The target was an acyl carrier protein from Pseudonocardiaceae, possibly a single domain of a larger protein, and the starting binder was an antibody Fv.

Target: MTREDLSAAVVEELAAELTLGEHQVADTDELTGLPGSGSVQLLRVAARLERRFDIEFSDQGLFEAKTVGELTALVAEGLSVRGGA

Starting design: VH: EVQLQQSGAELVKPGASVKLSCTASGFTIEDTFMHWVKQRPEKGLEWIGRISPFFNRIKYDPKFQDKATITADTSSNTAYLQLSSLTSEDTAVYYCAGVDLEGKQYWGQGTTLTVSS VL: DIQMTQSPASLSASVGETVTITCRASGNIDNMLAWYQQKQGKSPQLLVYNAKKLRDGVPSRFSGSGSGTQYSLKINSLQPEDFGSYYCQHADENTRTFGGGTKLEIK

In silico complex, binder last:
């Protein structure tokens, strides 16, 4: 799995939850600025990502992630925790 | 063949600095998290920190915040650990480890650092 | 931050015995716990992740258990290649904390 595959998966989950085309979601977009976004929708996306990748987000991590790219980084960090080291 | 090759043993004086290297072959460090781990003789393992070159994110254990600097050079596929103001407490074996986005781990062979007058 | 207390610090056992090593976390870690084996002169190797999941290629005589703050690694029918040091590790997106280690020696 590459970083591009991971970014595509995050965009896919956001687009599905918010009923957007994937081309409407860019890495630099603010999560709260996406059409249809709200606290409930974003928490649902987080939960879907947790299930999809078998990871757990911290509350602090979710608070700190403001853009699509930062959410992707948080998923990658969750996968890194699962591998240890 | 996938491996992490670490730089050779170092013997340095107290007060100096040292920069240890960890070069990957068979995969790119850009798509990994590169970790550094310390082990003193007859002591346990201590996590120093990690870098994600793709996400440009670095994290340190608070105990190492003012001791260690972790960097990476994706063009040479190499991660670095710099240790400053060396004391006898820095005498240890230092391991690098890479964790890919599938959770697979790759460990370097370790570098022995000896800080002695 | 989370502290990991591992016990025992050392353990002597014979081939064929069953041993158990424990780790206690200072707070709930929600199974975010790994077990590592380190043989003398070698780098650490991951055995168990997410408290209970064996890494591919790890013999089934190893098992992880626990939840919340209490976790254990059990080695059934100890083999000569199992002697060495064992470490638990709590990991989250920010930090990793190793337990103090257990040296498992042949009796």
């Amino acid at each position: 799995m590459t970083r591009e595959d991971l970014s595509a998966a995050v965009v896919e989950e956001l687009a599905a939850e918010l009923t957007l085309g994937e081309h409407q979601v860019a890495d630099t977009d603010e999560l709260t600025g996406l059409p249809g976004s709200g606290s409930v929708q974003l928490l649902r996306v987080a939960a879907r990502l947790e299930r999809r990748f078998d990871i757990e987000f911290s509350d602090q991590g979710l608070f700190e992630a403001k853009t699509v790219g930062e959410l992707t980084a948080l998923v990658a960090e969750g996968l890194s925790v699962r591998g240890g080291a | 063949e996938v491996q992490l090759q670490q730089s050779g043993a170092e013997l340095v004086k107290p007060g100096a600095s040292v920069k240890l290297s960890c070069t990957a072959s068979g995969f790119t460090i850009e798509d990994t998290f590169m970790h550094w781990v310390k082990q003193r003789p007859e002591k346990g393992l201590e996590w120093i920190g990690r870098i994600s070159p793709f996400f440009n994110r670095i994290k340190y254990d608070p105990k190492f915040q003012d001791k260690a600097t972790i960097t990476a050079d994706t063009s040479s596929n190499t991660a670095y650990l710099q240790l400053s103001s060396l004391t006898s407490e820095d005498t240890a074996v230092y391991y690098c480890a890479g964790v890919d986005l599938e959770g697979k781990q790759y460990w370097g062979q370790g570098t022995t650092l000896t800080v002695s007058s | 931050d989370i502290q990991m207390t591992q016990s025992p610090a050392s353990l002597s056992a014979s081939v064929g015995e069953t041993v158990t090593i424990t780790c206690r976390a200072s707070g709930n870690i929600d199974n975010m716990l790994a077990w590592y084996q380190q043989k003398q002169g070698k780098s650490p190797q991951l055995l168990v992740y997410n408290a209970k999941k064996l890494r591919d290629g790890v013999p089934s005589r190893f098992s992880g258990s626990g939840s919340g703050t209490q976790y254990s690694l059990k080695i059934n029918s100890l083999q000569p290649e199992d002697f060495g040091s064992y470490y638990c590790q709590h990991a989250d997106e920010n930090t990793r904390t190793f337990g103090g280690g257990t040296k498992l020696e042949i009796k």

Every structure and binding outcome here was predicted by computation, and none came from an assay. Heavy-chain residues are prefixed H:, light-chain residues L:, and unprefixed residues belong to the target. Numbering is sequential along each chain.

The Fv sat across both ends of the target. At the N-terminus, H:Glu30 and H:Asp31 formed salt bridges with Arg3, and H:Leu101 lay between the first helix and Ala76 of the last. Along that last helix, H:Phe33 and H:Phe55 covered the surface, while H:Arg50 and H:Arg57 paired with Glu77. The tail, ending at Ala85, reached between the antibody chains. Each mutant was compared with the template, the best design up to then.

## Mutant 1: H:50 and L:50

For phenylalanine in place of H:Arg50 and isoleucine in place of L:Asn50, the model expected binding to hold about level. The CDR-H2 salt bridge from H:50 to Glu77 disappeared, as did that from H:Glu30 to Arg3. In CDR-L2, isoleucine rested against Arg82, which asparagine had only grazed. Gains and losses may have cancelled, and the template stayed.

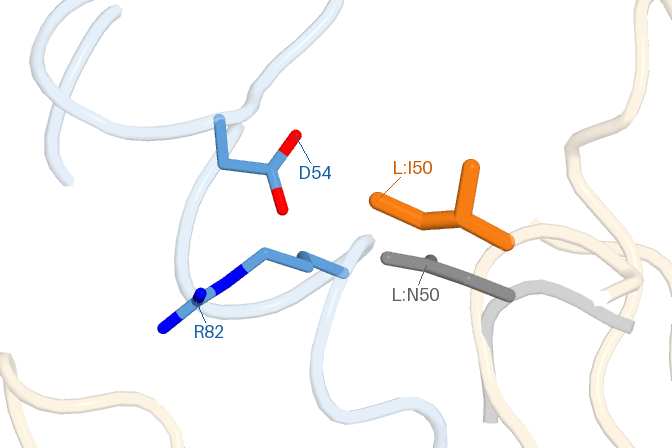
Isoleucine in place of L:Asn50 near Asp54 and Arg82, with the old side chain gray, the new one orange and the target's residues blue. Only one of the repeated predictions is pictured each time, with dashes for its possible hydrogen bonds; the discussion ignores those that don't recur across predictions.

## Mutant 2: H:33 and H:101

Relative to the template, aspartate in place of H:Phe33 with phenylalanine in place of H:Leu101 was predicted to bind better. In CDR-H1, aspartate gave up the ring's contacts with Ala76 and Glu77 but hydrogen-bonded to Ser80. In CDR-H3, phenylalanine kept leucine's contacts with Thr2, Arg3, Leu6 and Ala76 and added Met1. A polar partner for the serine and fuller packing between the helices were both plausible contributors. This became the template.

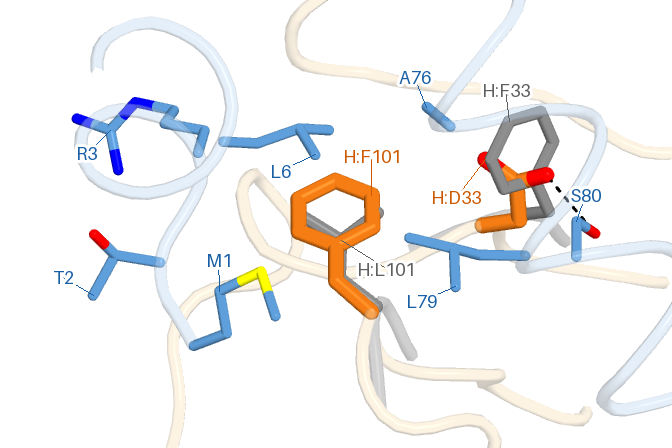
Phenylalanine in place of H:Leu101 and aspartate in place of H:Phe33, with Met1, Arg3, Leu6, Ala76 and Ser80.

## Mutant 3: H:50

Predicted binding with glycine in place of H:Arg50 was about the same. Removing the side chain again broke its salt bridge with Glu77. That pairing apparently added little, perhaps because H:Arg57 offered another positive charge nearby. The template kept arginine.

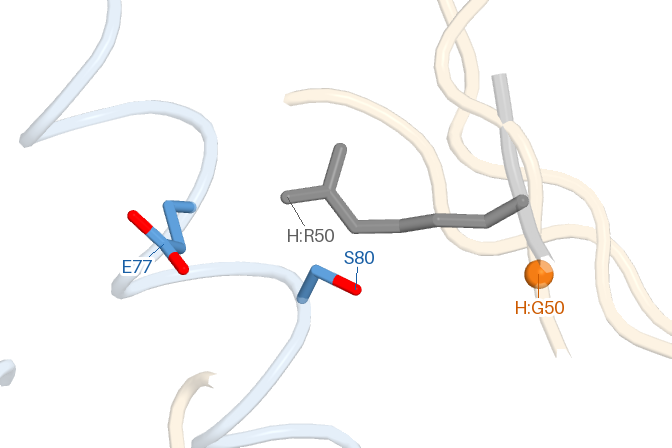
Glycine in place of H:Arg50, with Glu77 and Ser80.

## Mutant 4: H:105

For serine in place of H:Gln105, the model expected binding to rise. This CDR-H3 residue kept its hydrogen bond to the Gly83 backbone and stopped touching Ala85, while L:Leu46 came against Gly83 and H:Val99 against Ser80. The shorter side chain may have given the tail room to settle without sacrificing the bond. Serine was carried forward.

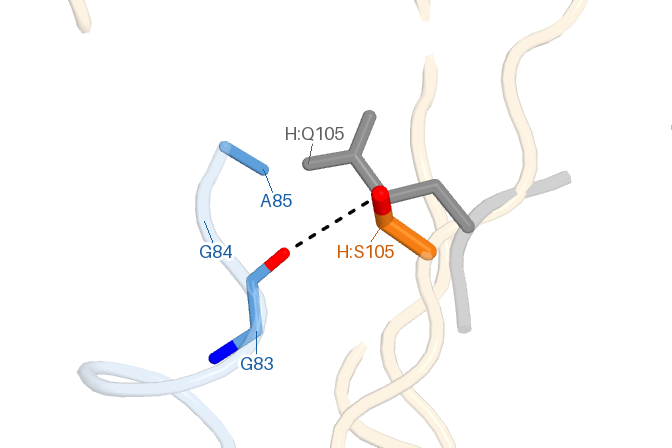
Serine in place of H:Gln105 beside Gly83, Gly84 and Ala85.

## Mutant 5: H:101 and L:53

Against the template, leucine in place of H:Phe101 with glutamine in place of L:Lys53 was predicted to bind worse. Leucine fell short of Leu6, and the neutral glutamine in CDR-L2 lost lysine's salt bridge with Asp54. Either loss could have been responsible, and neither change was kept.

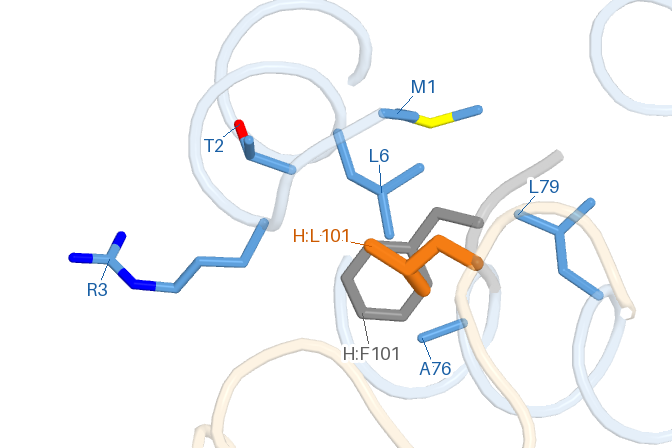
Leucine in place of H:Phe101, with Met1, Arg3, Leu6 and Ala76.

## Mutant 6: H:31, L:49 and L:92

With glutamate in place of H:Asp31, aspartate in place of L:Tyr49 and leucine in place of L:Asp92, predicted binding was much weaker. H:Asp31 had engaged both the charge and the backbone of Arg3, whereas the longer glutamate retained only the contact with Thr2. The framework position L:49 largely withdrew from Arg82, and L:92 lost a marginal contact with Val81. The damage could not be assigned to one change, and the template stayed.

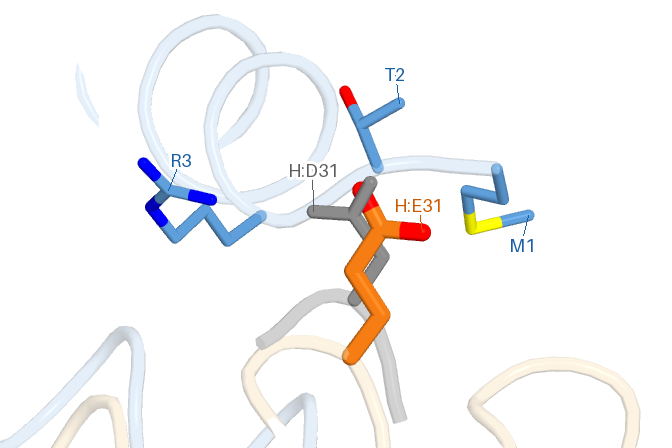
Glutamate in place of H:Asp31 near Met1, Thr2 and Arg3.

## Mutant 7: L:93

For proline in place of L:Glu93, the model expected binding to improve. This CDR-L3 position traded a hydrogen bond with Ser58 for nonpolar contact with Val81. Proline's ring probably suited the valine, and it may also have stiffened the loop. Proline entered the template.

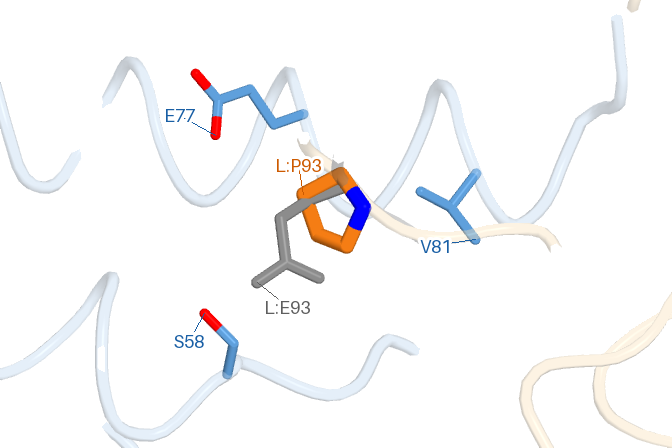
Proline in place of L:Glu93, with Ser58, Glu77 and Val81.

## Mutant 8: H:57, H:101 and L:93

Lysine in place of H:Arg57, leucine in place of H:Phe101 and glutamate in place of L:Pro93 together were predicted to bind worse than the template. Lysine preserved the CDR-H2 salt bridge with Glu77 but left Ala73. Leucine missed Arg3 and Leu6, and H:Glu30 also lost Arg3. Glutamate hydrogen-bonded to Ser58 and the Gly61 backbone but abandoned Val81. The new polar contacts apparently did not repay the losses, and nothing was kept.

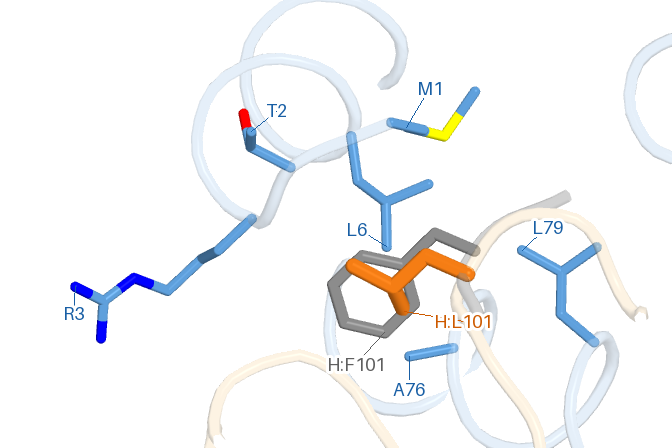
Leucine in place of H:Phe101, with Met1, Thr2, Arg3, Leu6 and Ala76.

## Mutant 9: H:30 and L:49

Predicted binding after lysine in place of H:Glu30 and phenylalanine in place of L:Tyr49 was far weaker. Lysine put a positive charge where an acid had paired with Arg3, and the neighbouring H:Asp31 lost its salt bridge too. Phenylalanine still lay against Arg82 but lacked the hydroxyl that had bonded to Asp54. Both changes removed polar links, and both were discarded.

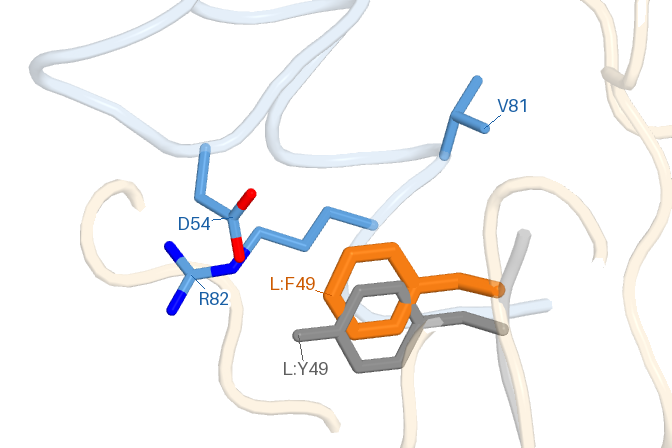
Phenylalanine in place of L:Tyr49, with Asp54, Val81 and Arg82.

## Mutant 10: L:93

For asparagine in place of L:Pro93, the model expected binding to fall. Asparagine left Val81 and merely brushed Ser58, Glu77 and Gly78. As with glutamate, a polar side chain seemed a poorer match for this spot than the compact ring. Proline remained.

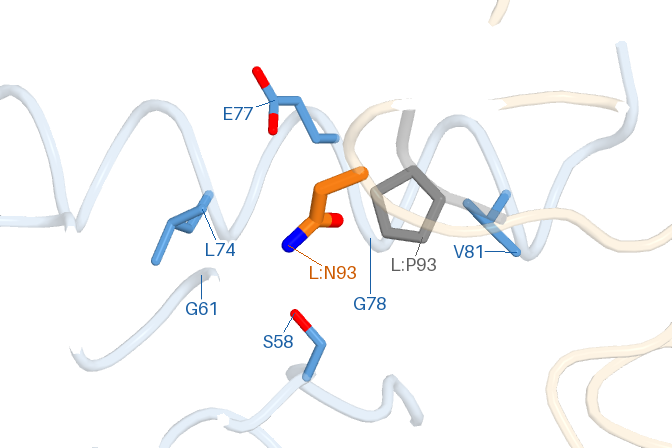
Asparagine in place of L:Pro93 near Ser58, Glu77, Gly78 and Val81.

## Mutant 11: H:30

Compared with the template, alanine in place of H:Glu30 was predicted to bind worse. Alanine could not reach Arg3, and the salt bridge from H:Asp31 again vanished as well. Since this happened without a positive charge being introduced, the two CDR-H1 acids probably held the arginine cooperatively. Glutamate was retained.

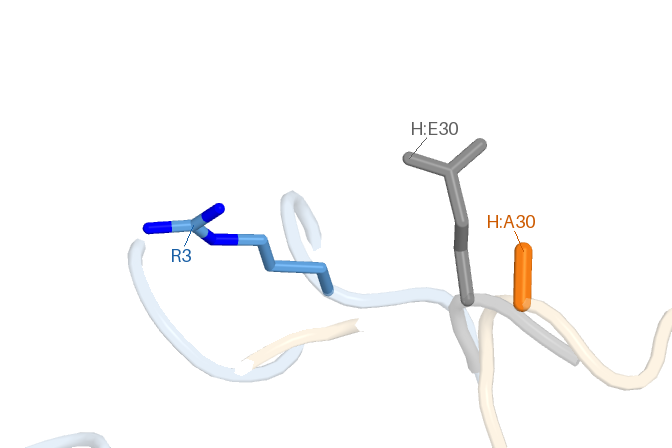
Alanine in place of H:Glu30, with Arg3.

## Mutant 12: H:31

Predicted binding with leucine in place of H:Asp31 was far weaker. Leucine had no lasting hold on the target, so the contact with Thr2 and the bonds to Arg3 were gone. H:Glu30 also released Arg3, and H:Asp33 came away from Ser80. Taken with the glutamate variant, this suggested that both aspartate's charge and its short reach mattered, despite the nearby like charge of Glu4. The template stayed.

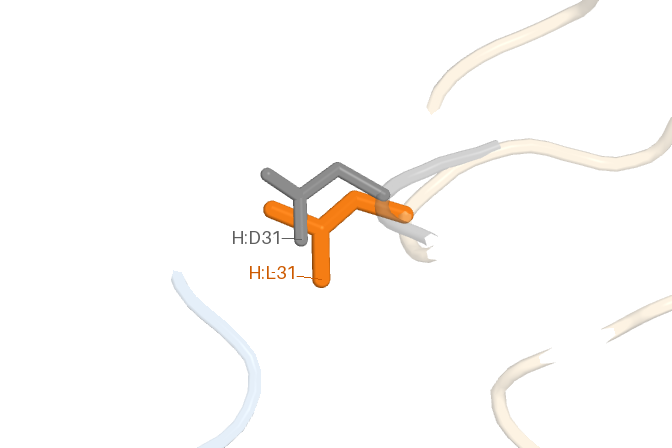
Leucine in place of H:Asp31, with the old binder overlaid on the new pose and no target residue near enough to draw.

## Mutant 13: H:54, H:57 and H:102

For tyrosine in place of H:Phe54, isoleucine in place of H:Arg57 and serine in place of H:Glu102, the model expected binding to rise. Tyrosine kept a CDR-H2 ring against Arg3. Isoleucine gave up a salt bridge with Glu77 and only skimmed Ala73. Serine, in CDR-H3, left Met1 but preserved a hydrogen bond from its backbone to Arg82. L:Pro93 gained contact with Glu77 and L:Tyr49 with Asp54, yet the contacts did not clearly explain the gain. All three changes were carried forward.

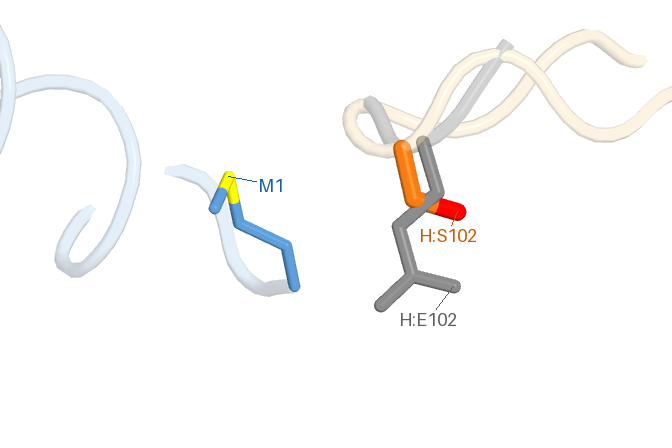
Serine in place of H:Glu102 near Met1.

## Mutant 14: H:32, H:52, L:32 and L:92

Alanine in place of H:Thr32, leucine in place of H:Ser52, glutamate in place of L:Met32 and threonine in place of L:Asp92 together were predicted to bind better than the template. In CDR-H2, leucine reached Ala76 and Glu77, where serine had made no stable contact, covering surface once occupied by H:Phe33. Neither H:32 nor L:32 engaged the target before or after, and L:92 stayed at the fringe of Val81. Elsewhere, L:Arg96 gained a hydrogen bond to Ser80. Leucine offered the most visible explanation but was never tested alone. This became the template.

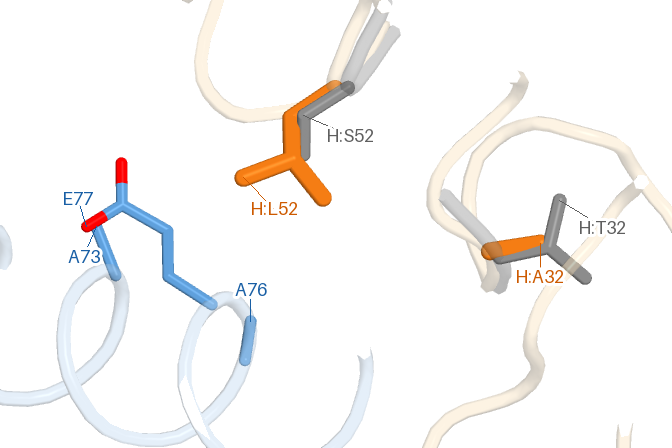
Leucine in place of H:Ser52 and alanine in place of H:Thr32, with Ala73, Ala76 and Glu77.

## Mutant 15: H:101

Predicted binding with valine in place of H:Phe101 was much weaker. Valine touched Met1, Thr2 and Arg3 but reached neither Leu6 nor Ala76, and H:Leu52 lost Ala76 too. Being hydrophobic was apparently not enough, and the side chain needed the size to span both helices. Phenylalanine stayed.

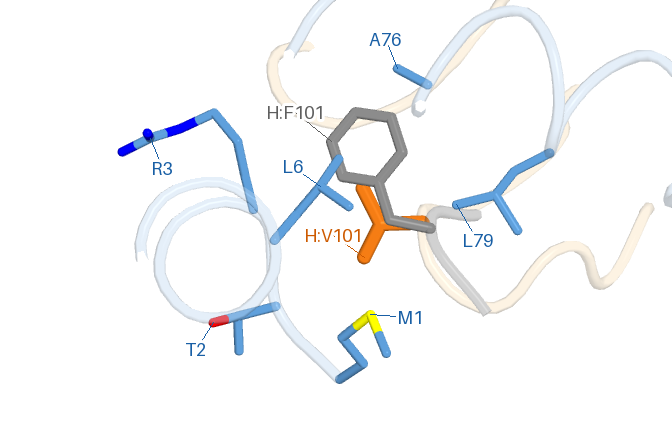
Valine in place of H:Phe101, with Met1, Thr2, Arg3, Leu6 and Ala76.

## Mutant 16: H:52, H:101, L:49 and L:93

For histidine in place of H:Leu52, aspartate in place of H:Phe101, tryptophan in place of L:Tyr49 and histidine in place of L:Pro93, the model expected binding to fall sharply. H:His52 scarcely met Ala76. Aspartate bonded to the Arg3 backbone but lost Met1 and Ala76, and set a charge against nonpolar Leu6. Tryptophan spread over Asp54, Ile55 and Arg82 without tyrosine's hydrogen bond, while L:His93 left Val81 and bonded to Ser58 and Glu64. The lost nonpolar packing probably outweighed these new contacts, and none of the changes was kept.

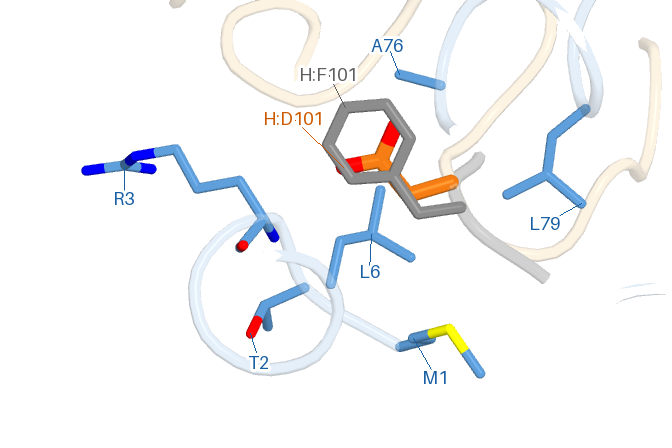
Aspartate in place of H:Phe101, with Met1, Arg3, Leu6 and Ala76.

## The final design

Mutant 14 was the best overall, combining its own changes with those of mutants 2, 4, 7 and 13. It was predicted to bind far better than the start, with a confidently modelled interface.

Final design: VH: EVQLQQSGAELVKPGASVKLSCTASGFTIEDADMHWVKQRPEKGLEWIGRILPYFNIIKYDPKFQDKATITADTSSNTAYLQLSSLTSEDTAVYYCAGVDFSGKSYWGQGTTLTVSS VL: DIQMTQSPASLSASVGETVTITCRASGNIDNELAWYQQKQGKSPQLLVYNAKKLRDGVPSRFSGSGSGTQYSLKINSLQPEDFGSYYCQHATPNTRTFGGGTKLEIK

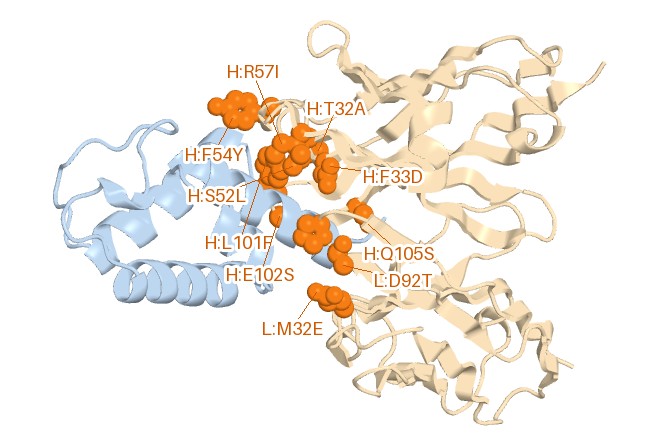
The final complex, with the target pale blue, the binder pale orange and side chains that differ from the start as orange spheres.

## What the target wanted

The predictions favored a binder that held the N-terminus, last helix and tail together. Arg3 was best served by glutamate at H:30 and aspartate at H:31, and the patch between Leu6 and Ala76 by a large aromatic side chain at H:101. Proline at L:93 suited Val81, and a small polar residue at H:105 suited the Gly83 backbone.

Evidence from combined changes also favored aspartate at H:33 for Ser80, leucine at H:52 over Ala76, and L:Tyr49 and L:Lys53 beside Asp54. Salt bridges to Glu77 seemed less important, since either H:Arg50 or H:Arg57 could go, though they were never removed together.

The predictions argued against removing the acids facing Arg3, shrinking or charging H:101, and trading nonpolar contact with Val81 for outlying hydrogen bonds.